# Fitting a nanobody to a helix-destabilizing protein

How does a binder cover exposed hydrophobic side chains when charged and polar groups lie all around them? That was the problem posed by this site on a helix-destabilizing protein from Gammaproteobacteria. The surface consists mostly of strands and loops, and any polar group that a binder shields from water needs a new partner.

Target sequence: MIRALVTGTLHNDPQARTSQNGKPFTTGKLKADATENGIVWVSLIGFQETGERLAALKAGQAISISGRAKLTAWLDKAGDPQAGLDVVIDELVTLRPKPKPKTEPAQAGFDDELTI

Starting nanobody: EVQLVESGGGLVQPGGSLRLSCAASRFTYEYILMYWVRQAPGKGLEWVSEINVSSGRTKYPDSVKGRFTISRDNAKNTLYLQMNSLRPEDTAVYYCAAIVLPIDGHGFDNLSEYRGQGTLVTVSS

In silico complex, binder last:
Amino acid sequence: MIRALVTGTLHNDPQARTSQNGKPFTTGKLKADATENGIVWVSLIGFQETGERLAALKAGQAISISGRAKLTAWLDKAGDPQAGLDVVIDELVTLRPKPKPKTEPAQAGFDDELTI
Amino acid sequence: EVQLVESGGGLVQPGGSLRLSCAASRFTYEYILMYWVRQAPGKGLEWVSEINVSSGRTKYPDSVKGRFTISRDNAKNTLYLQMNSLRPEDTAVYYCAAIVLPIDGHGFDNLSEYRGQGTLVTVSS
């Protein structure tokens, strides 16, 4: 079993869904910066409380998630190899973007909660 | 392709106990959530327990909390529901359900959900 902690930004608005048996869940896509090699795409699913928290978020928000992970690989329509990470979320934390430095003594406010 | 087969239902007196089993017969899928739902006569489906397959985390609604216990034998891919202190209101068809992914798939657009045929539990004097 692989567990991952990933920080990134939501690519689109998460999609709240209901299964055929009435179980609510939410799916999303996270864009994680792999720094030297571009972007790692992370598919997300959340159930119950974590699904509700995910569904309340919007595209472009920065989050940190952790959970059970599966490394995936496939060929896209053009035949090029792609890789990604599928995560069943156990924990989710919203991140506050750091304020930009200003030329005046405006101080950055941090509302940052680290969650494991 | 996934088959879920419930067993262990039957007639029991109030205050009694039953243990339900759910055998999952296909291992070419990744089980990500397994759960029990029930349908009492003339009612809709009611969720009664769930287990996250990876974390082992369990959850219950207040109606059964403290009386019902979900568990899973990972080696056999078998789900259990221990039902204690049964009441007439627990009379229902009990269904095992799972959310799964193909082992060789990617993303959650290909997720599937399966529900078994159910097993009847009758709680009556």

All structures and changes in binding described here came from computation, not experiment. Each mutant was compared with the baseline, meaning the best design up to that point. Substitutions always refer to the nanobody, and residues are numbered sequentially along each chain, not by an antibody scheme.

1. The first mutant was Ile32Met/Lys59Asn/Phe108Asn. Ile32 had touched target Val88 and Lys59 target Gln48, while Phe108 in CDR3 lay across the target strands spanning Ser43 to Ile45 and Asp86 to Val88. Predicted binding was weaker. Met32 added contact with target Phe47, but Asn59 hardly reached Gln48, and Asn108 kept only Ile45. Losing the aromatic ring was a plausible cause, though it was not isolated here.

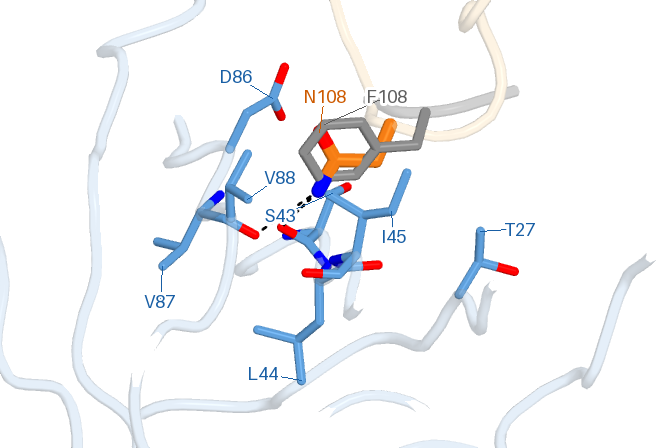
Phe108Asn, with the old side chain in gray, the new one in orange, and target residues including Ile45 and Val88 in blue. In every panel, a dashed line is a polar contact in that particular model; the description keeps to bonds found in a majority of the models.

2. Glu50Thr replaced a CDR2 glutamate that formed a salt bridge with target Lys23 and a hydrogen bond with target Gln48. Computed binding went down. Threonine still hydrogen-bonded to Lys23 but gave up Gln48, suggesting that glutamate's charge and reach were useful.

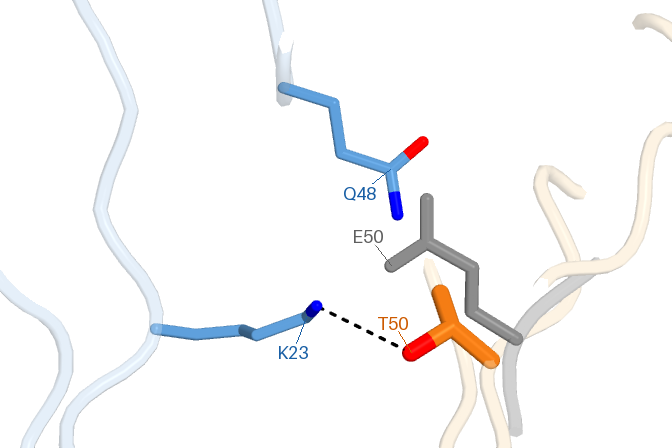
Glu50Thr beside target Lys23 and Gln48.

3. Ser55Tyr/His106Tyr/Glu113Val spanned CDR2 and CDR3. Ser55 had grazed target Asp90, His106 rested against target Thr72 and Trp74, and Glu113 hydrogen-bonded to target Ser19, Asn21 and the Gln20 backbone. The combination was predicted to destabilize the complex severely. The nanobody could not be placed reliably on the target, leaving no contacts from which to assign blame.

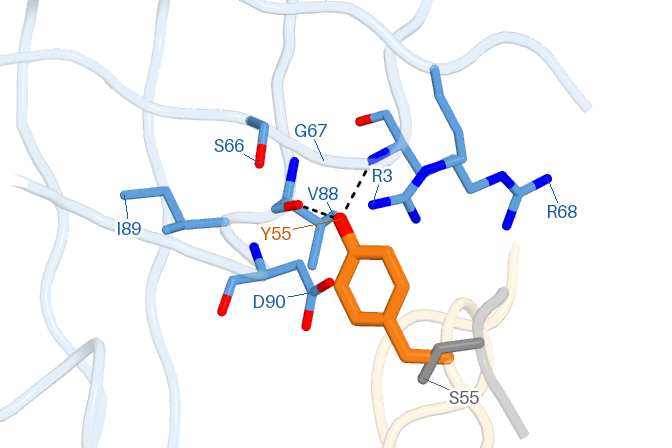
Ser55Tyr with target residues including Arg68, Val88 and Asp90.

4. His106Ala removed the CDR3 imidazole ring that leaned on target Thr72 and Trp74. Predicted binding was about the same, and the baseline was retained. Alanine kept Thr72 and lost Trp74, so the contact between the rings apparently contributed little.

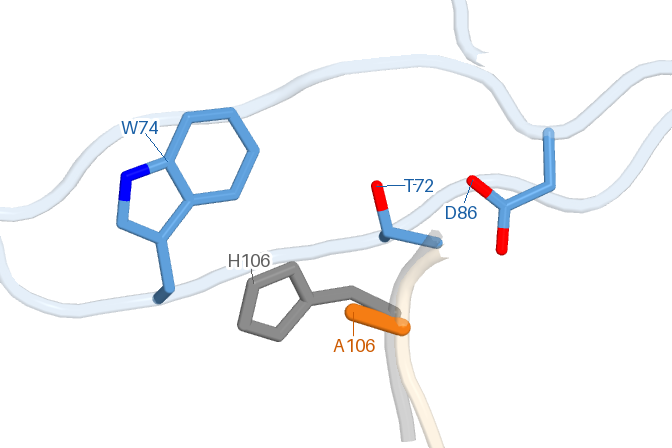
His106Ala near target Thr72, Trp74 and Asp86.

5. In CDR1, Glu30Ala took away the carboxylate paired with target Lys70. Computed binding hardly moved. Ala30 had no lasting contact with the target, so the salt bridge seemed dispensable, perhaps because water solvated the separated charges nearly as well.

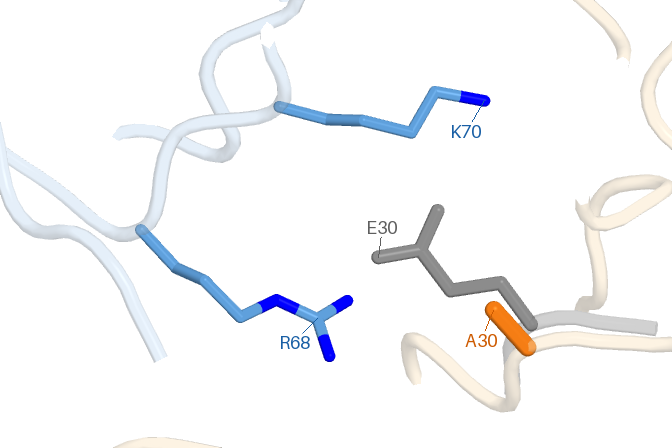
Glu30Ala alongside target Arg68 and Lys70.

6. Ser55Asp put an acid in place of the serine that skimmed target Asp90. Affinity was expected to stay about level. Asp55 sat against Asp90 despite their like charges, and the contacts did not explain why this was tolerated.

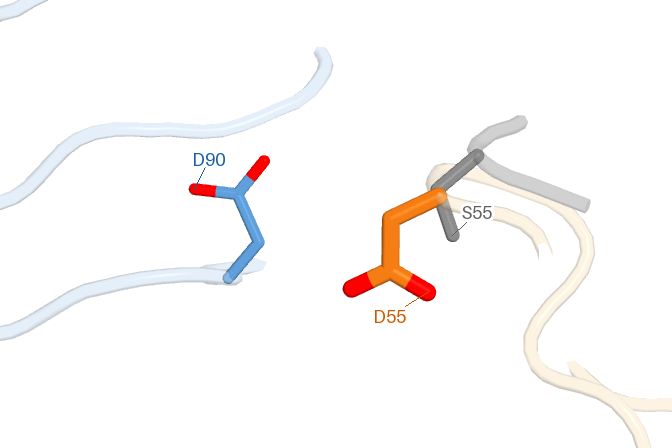
Ser55Asp next to target Asp90.

7. Leu101Gln changed a CDR3 leucine that had no consistent partner on the target. The substitution was predicted to stabilize the complex, and this mutant became the baseline. Gln101 hydrogen-bonded to target Lys70 and Asp86. An amide can both accept and donate hydrogen bonds, which probably suited these oppositely charged neighbors, although contacts also shifted elsewhere.

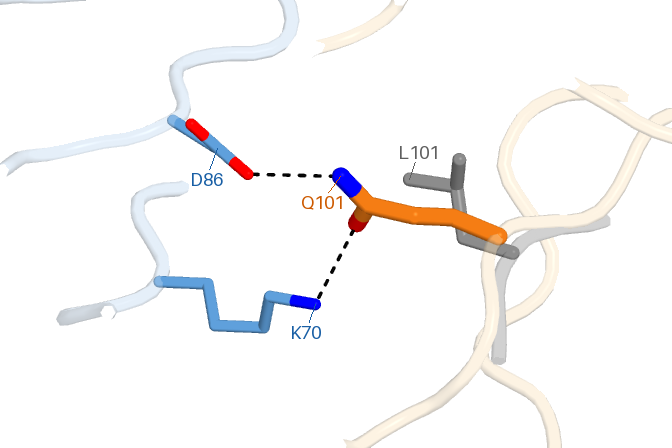
Leu101Gln with target Lys70 and Asp86.

8. Next came Leu33Ile/Ile99Val/Asp109Glu. Leu33 had pressed against target Phe47, Ile99 lightly brushed target Ser19 and Phe47, and Asp109 just reached target Arg17. The modelled interface deteriorated. Ile33 and Val99 both contacted Phe47, and Glu109 remained marginal. Nanobody Trp47 lost its contact with target Lys23 amid other gains and losses, but no single cause stood out.

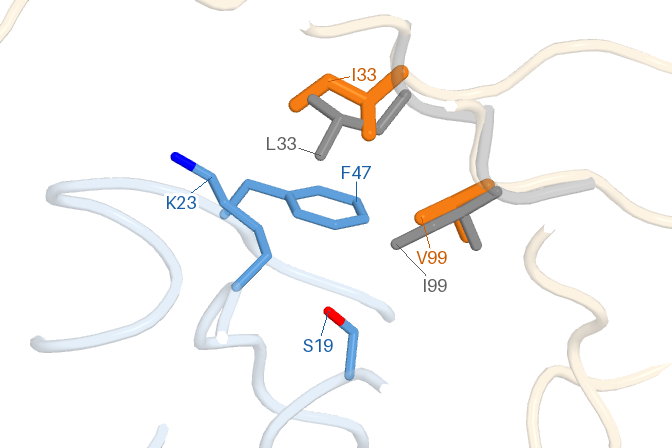
Leu33Ile and Ile99Val near target Ser19, Lys23 and Phe47.

9. Asn52Ile altered a CDR2 asparagine in glancing contact with target Phe47, Gln48 and Ile89. Computed binding went up sharply, and Ile52 joined Gln101 in the baseline. Isoleucine settled against Phe47 and Gln48. A hydrocarbon side chain likely covered the aromatic ring without the cost of stripping water from an amide.

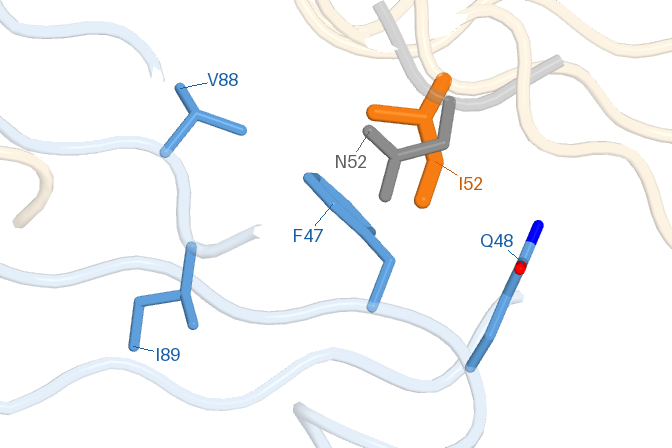
Asn52Ile among target Phe47, Gln48, Val88 and Ile89.

10. Ile99Pro replaced a CDR3 residue at the fringe of target Ser19, Phe25 and Phe47. The substitution was expected to reduce affinity. Proline made no persistent target contact, and nanobody Trp47 lost target Lys23, as it had in the mutant containing Val99. Isoleucine may have helped support the surrounding interface, and proline may also have constrained the backbone.

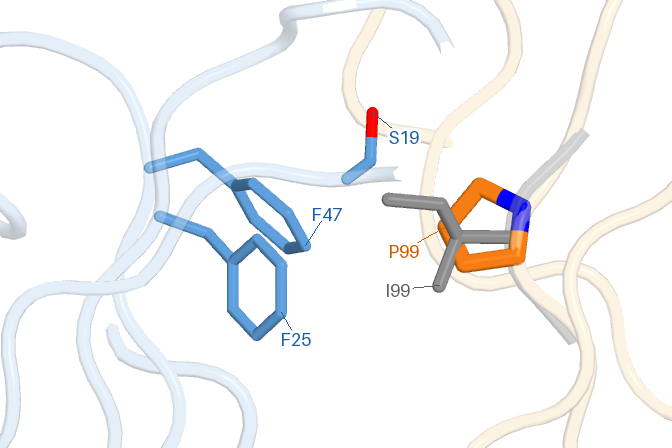
Ile99Pro with target Ser19, Phe25 and Phe47.

11. Phe108Thr exchanged the ring covering target Ser43 to Ile45, Asp86 and Val87 for a small polar side chain. Predicted binding weakened. Thr108 reached only target Thr27 and Ile45, and a backbone hydrogen bond to target Arg17 disappeared. As a lone substitution, it supported the idea that this patch needed a broad hydrophobic partner.

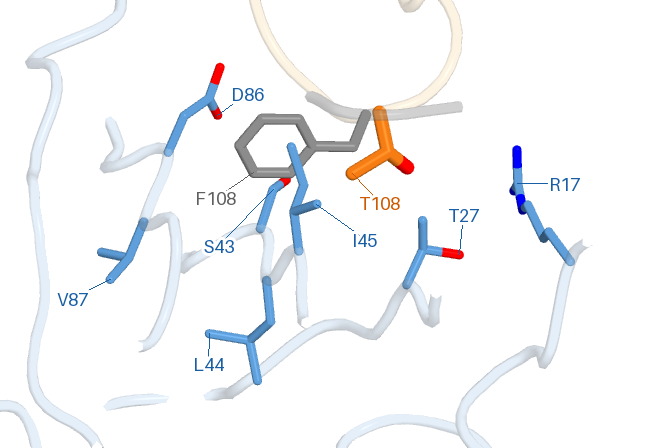
Phe108Thr with target residues including Thr27, Ile45 and Asp86.

12. In Glu30Gln/Leu33Trp/Ser54Lys, the outgoing Glu30 had formed a salt bridge with target Arg68, Leu33 had contacted target Phe47, and Ser54 had rested on Arg68. The modelled interface deteriorated badly. Gln30 lost the salt bridge, Trp33 spread over target Lys23, Phe25 and Phe47, and Lys54 met target Arg68 and Val88. Crowding or repulsion between Lys54 and Arg68 could have outweighed the extra contact, but the effects could not be separated.

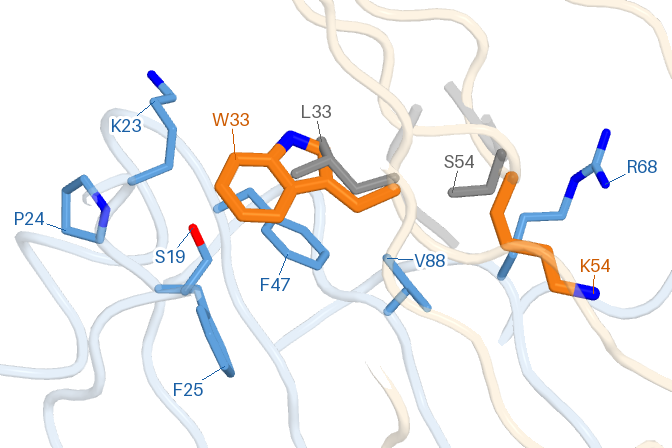
Leu33Trp and Ser54Lys with target residues including Lys23, Phe25, Phe47 and Arg68.

13. Ile32Ala/Ser54Trp/Pro102Gln changed every CDR. Ile32 had lain against target Phe47 and Val88, Ser54 against target Arg68, and the Pro102 backbone had hydrogen-bonded to target Lys70. Computed binding fell steeply. Gln102 preserved that bond, Ala32 lost touch with the target, and Trp54 contacted target Gly67, Arg68, Val88 and Asp90. A gap at position 32, excess bulk at 54, or both may have been responsible.

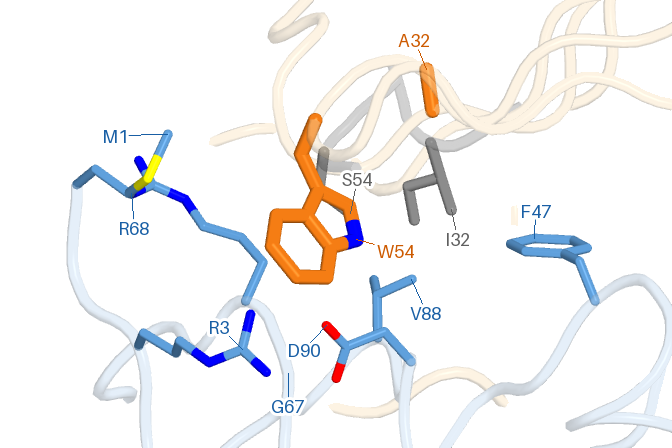
Ser54Trp and Ile32Ala amid target residues including Phe47, Arg68 and Val88.

14. Ser54Val changed only the serine beside target Arg68. It was predicted to destabilize the complex. Valine added contact with target Val88, but nanobody Arg57 lost a salt bridge to target Glu91, and nanobody Trp47 parted from target Lys23. A larger residue here may have shifted the nanobody's seating, which would also fit the lysine and tryptophan mutants.

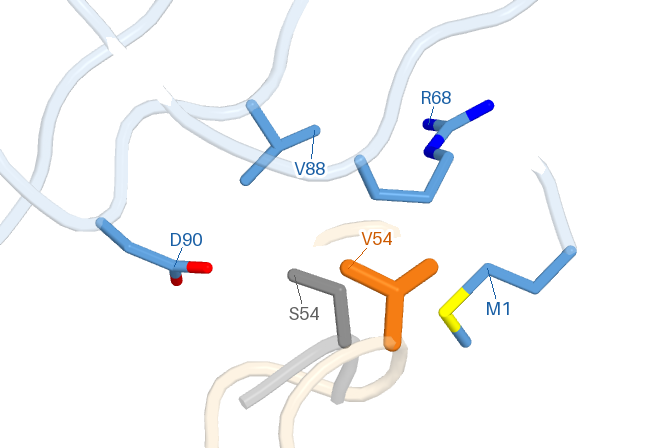
Ser54Val near target Met1, Arg68, Val88 and Asp90.

15. Ile32Leu/Gln101Lys/Glu113Asp involved CDR1 and CDR3. Ile32 had touched target Phe47 and Val88, Gln101 hydrogen-bonded to target Lys70 and Asp86, and Glu113 to the backbone of target Gln20. Predicted binding was stronger, and all three substitutions entered the baseline. Leu32 kept Phe47, Lys101 formed a salt bridge with Asp86, and Asp113 hydrogen-bonded to target Ser19 and Asn21. The new polar contacts plausibly outweighed lost hydrogen bonds, including those to Lys70, though no substitution could be credited alone.

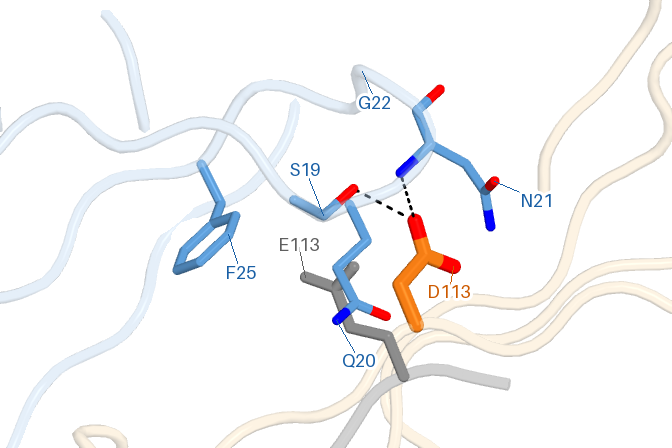
Glu113Asp with target residues including Ser19, Gln20 and Asn21.

16. Ile52Leu/Phe108Asn/Asp109Tyr involved CDR2 and CDR3. Ile52 had contacted target Phe47 and Gln48, Phe108 covered the strands around target Ile45 and Val87, and Asp109 now paired with target Arg17. The mutant was expected to reduce affinity greatly. Leu52 kept only Phe47, and Tyr109 had no stable partner. Asn108 touched Ile45 and hydrogen-bonded to the backbone of target Leu44. Losing the ring probably hurt again, perhaps compounded by the broken salt bridge.

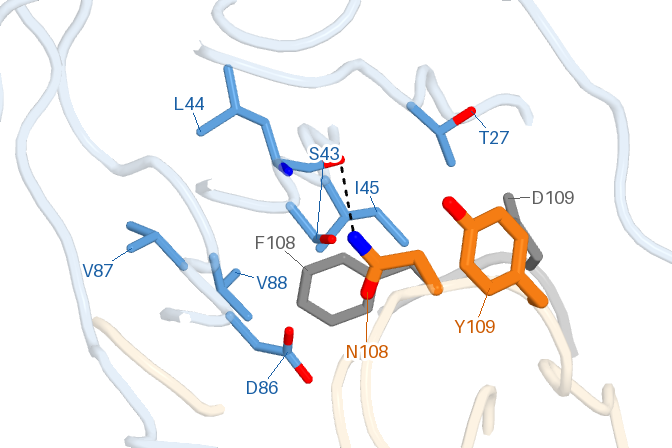
Phe108Asn and Asp109Tyr with target residues including Leu44, Ile45 and Val87.

17. Ile103Leu swapped isomers at a CDR3 position whose backbone hydrogen-bonded to target Lys70. Computed binding was essentially unchanged, and the baseline kept isoleucine. Leu103 only grazed Lys70, suggesting that little depended on that bond.

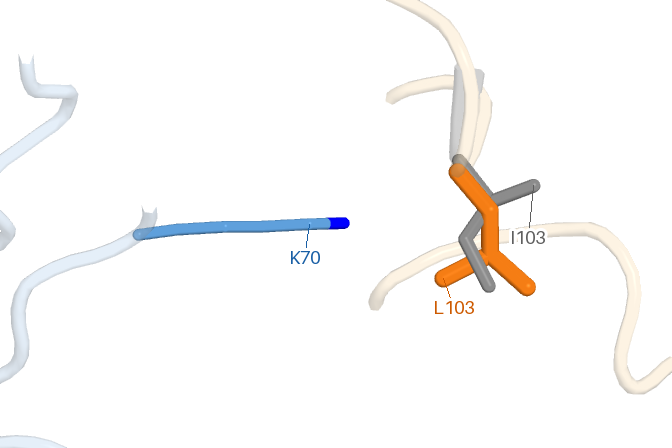
Ile103Leu beside target Lys70.

18. Tyr114Asn replaced a CDR3 tyrosine that scarcely reached target Asn21. Predicted binding held steady, and the substitution was not carried forward. Asparagine made similarly faint contact, consistent with a peripheral position.

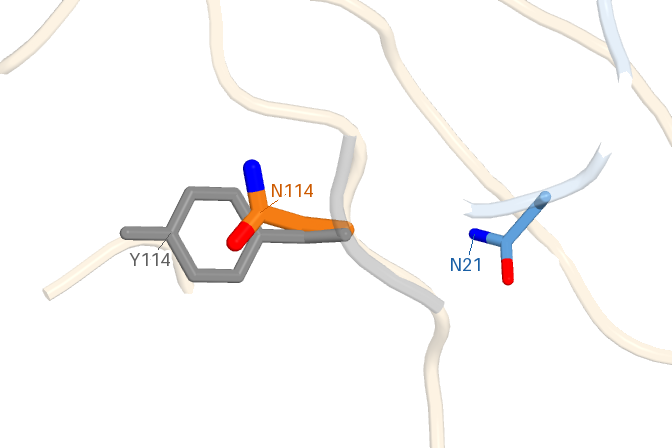
Tyr114Asn beside target Asn21.

The best design overall was mutant 15, which differed from the start by Ile32Leu/Asn52Ile/Leu101Lys/Glu113Asp. Its predicted binding was far stronger than that of the starting nanobody, and its interface was modelled with confidence.

Final nanobody: EVQLVESGGGLVQPGGSLRLSCAASRFTYEYLLMYWVRQAPGKGLEWVSEIIVSSGRTKYPDSVKGRFTISRDNAKNTLYLQMNSLRPEDTAVYYCAAIVKPIDGHGFDNLSDYRGQGTLVTVSS

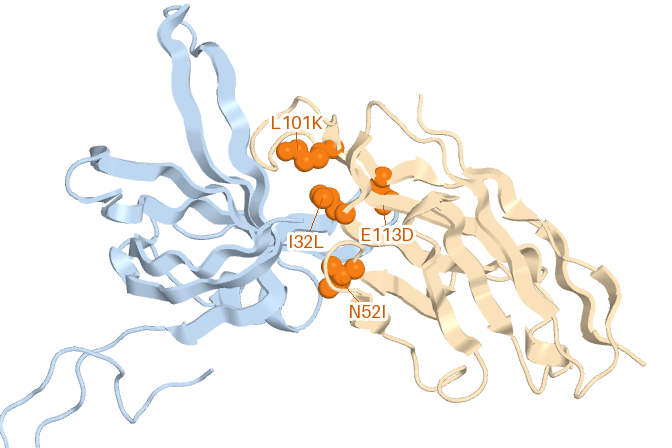
The final complex, with the target in pale blue, the nanobody in pale orange and the side chains that differ from the start as orange spheres.

On this target, the predictions favored hydrophobic cover in two places: nanobody Ile52 against target Phe47 and Gln48, and the ring of nanobody Phe108 across the strands bearing target Ile45 and Val87. Aliphatic residues at nanobody positions 32 and 33 also bordered Phe47.

Around these patches, the predictions favored matched polar groups. Nanobody Glu50 paired with target Lys23, and position 101 did better with a hydrogen-bond donor for target Asp86. The best combination placed lysine there and aspartate at 113, facing target Ser19 and Asn21, although these arrived together with Leu32.

The models argued against small polar residues at nanobody position 108, threonine at 50, proline at 99 and enlarging Ser54, even when that added contacts. Nanobody positions 30, 55, 103, 106 and 114 each tolerated the one substitution tested there alone, so a visible contact was not always an important one.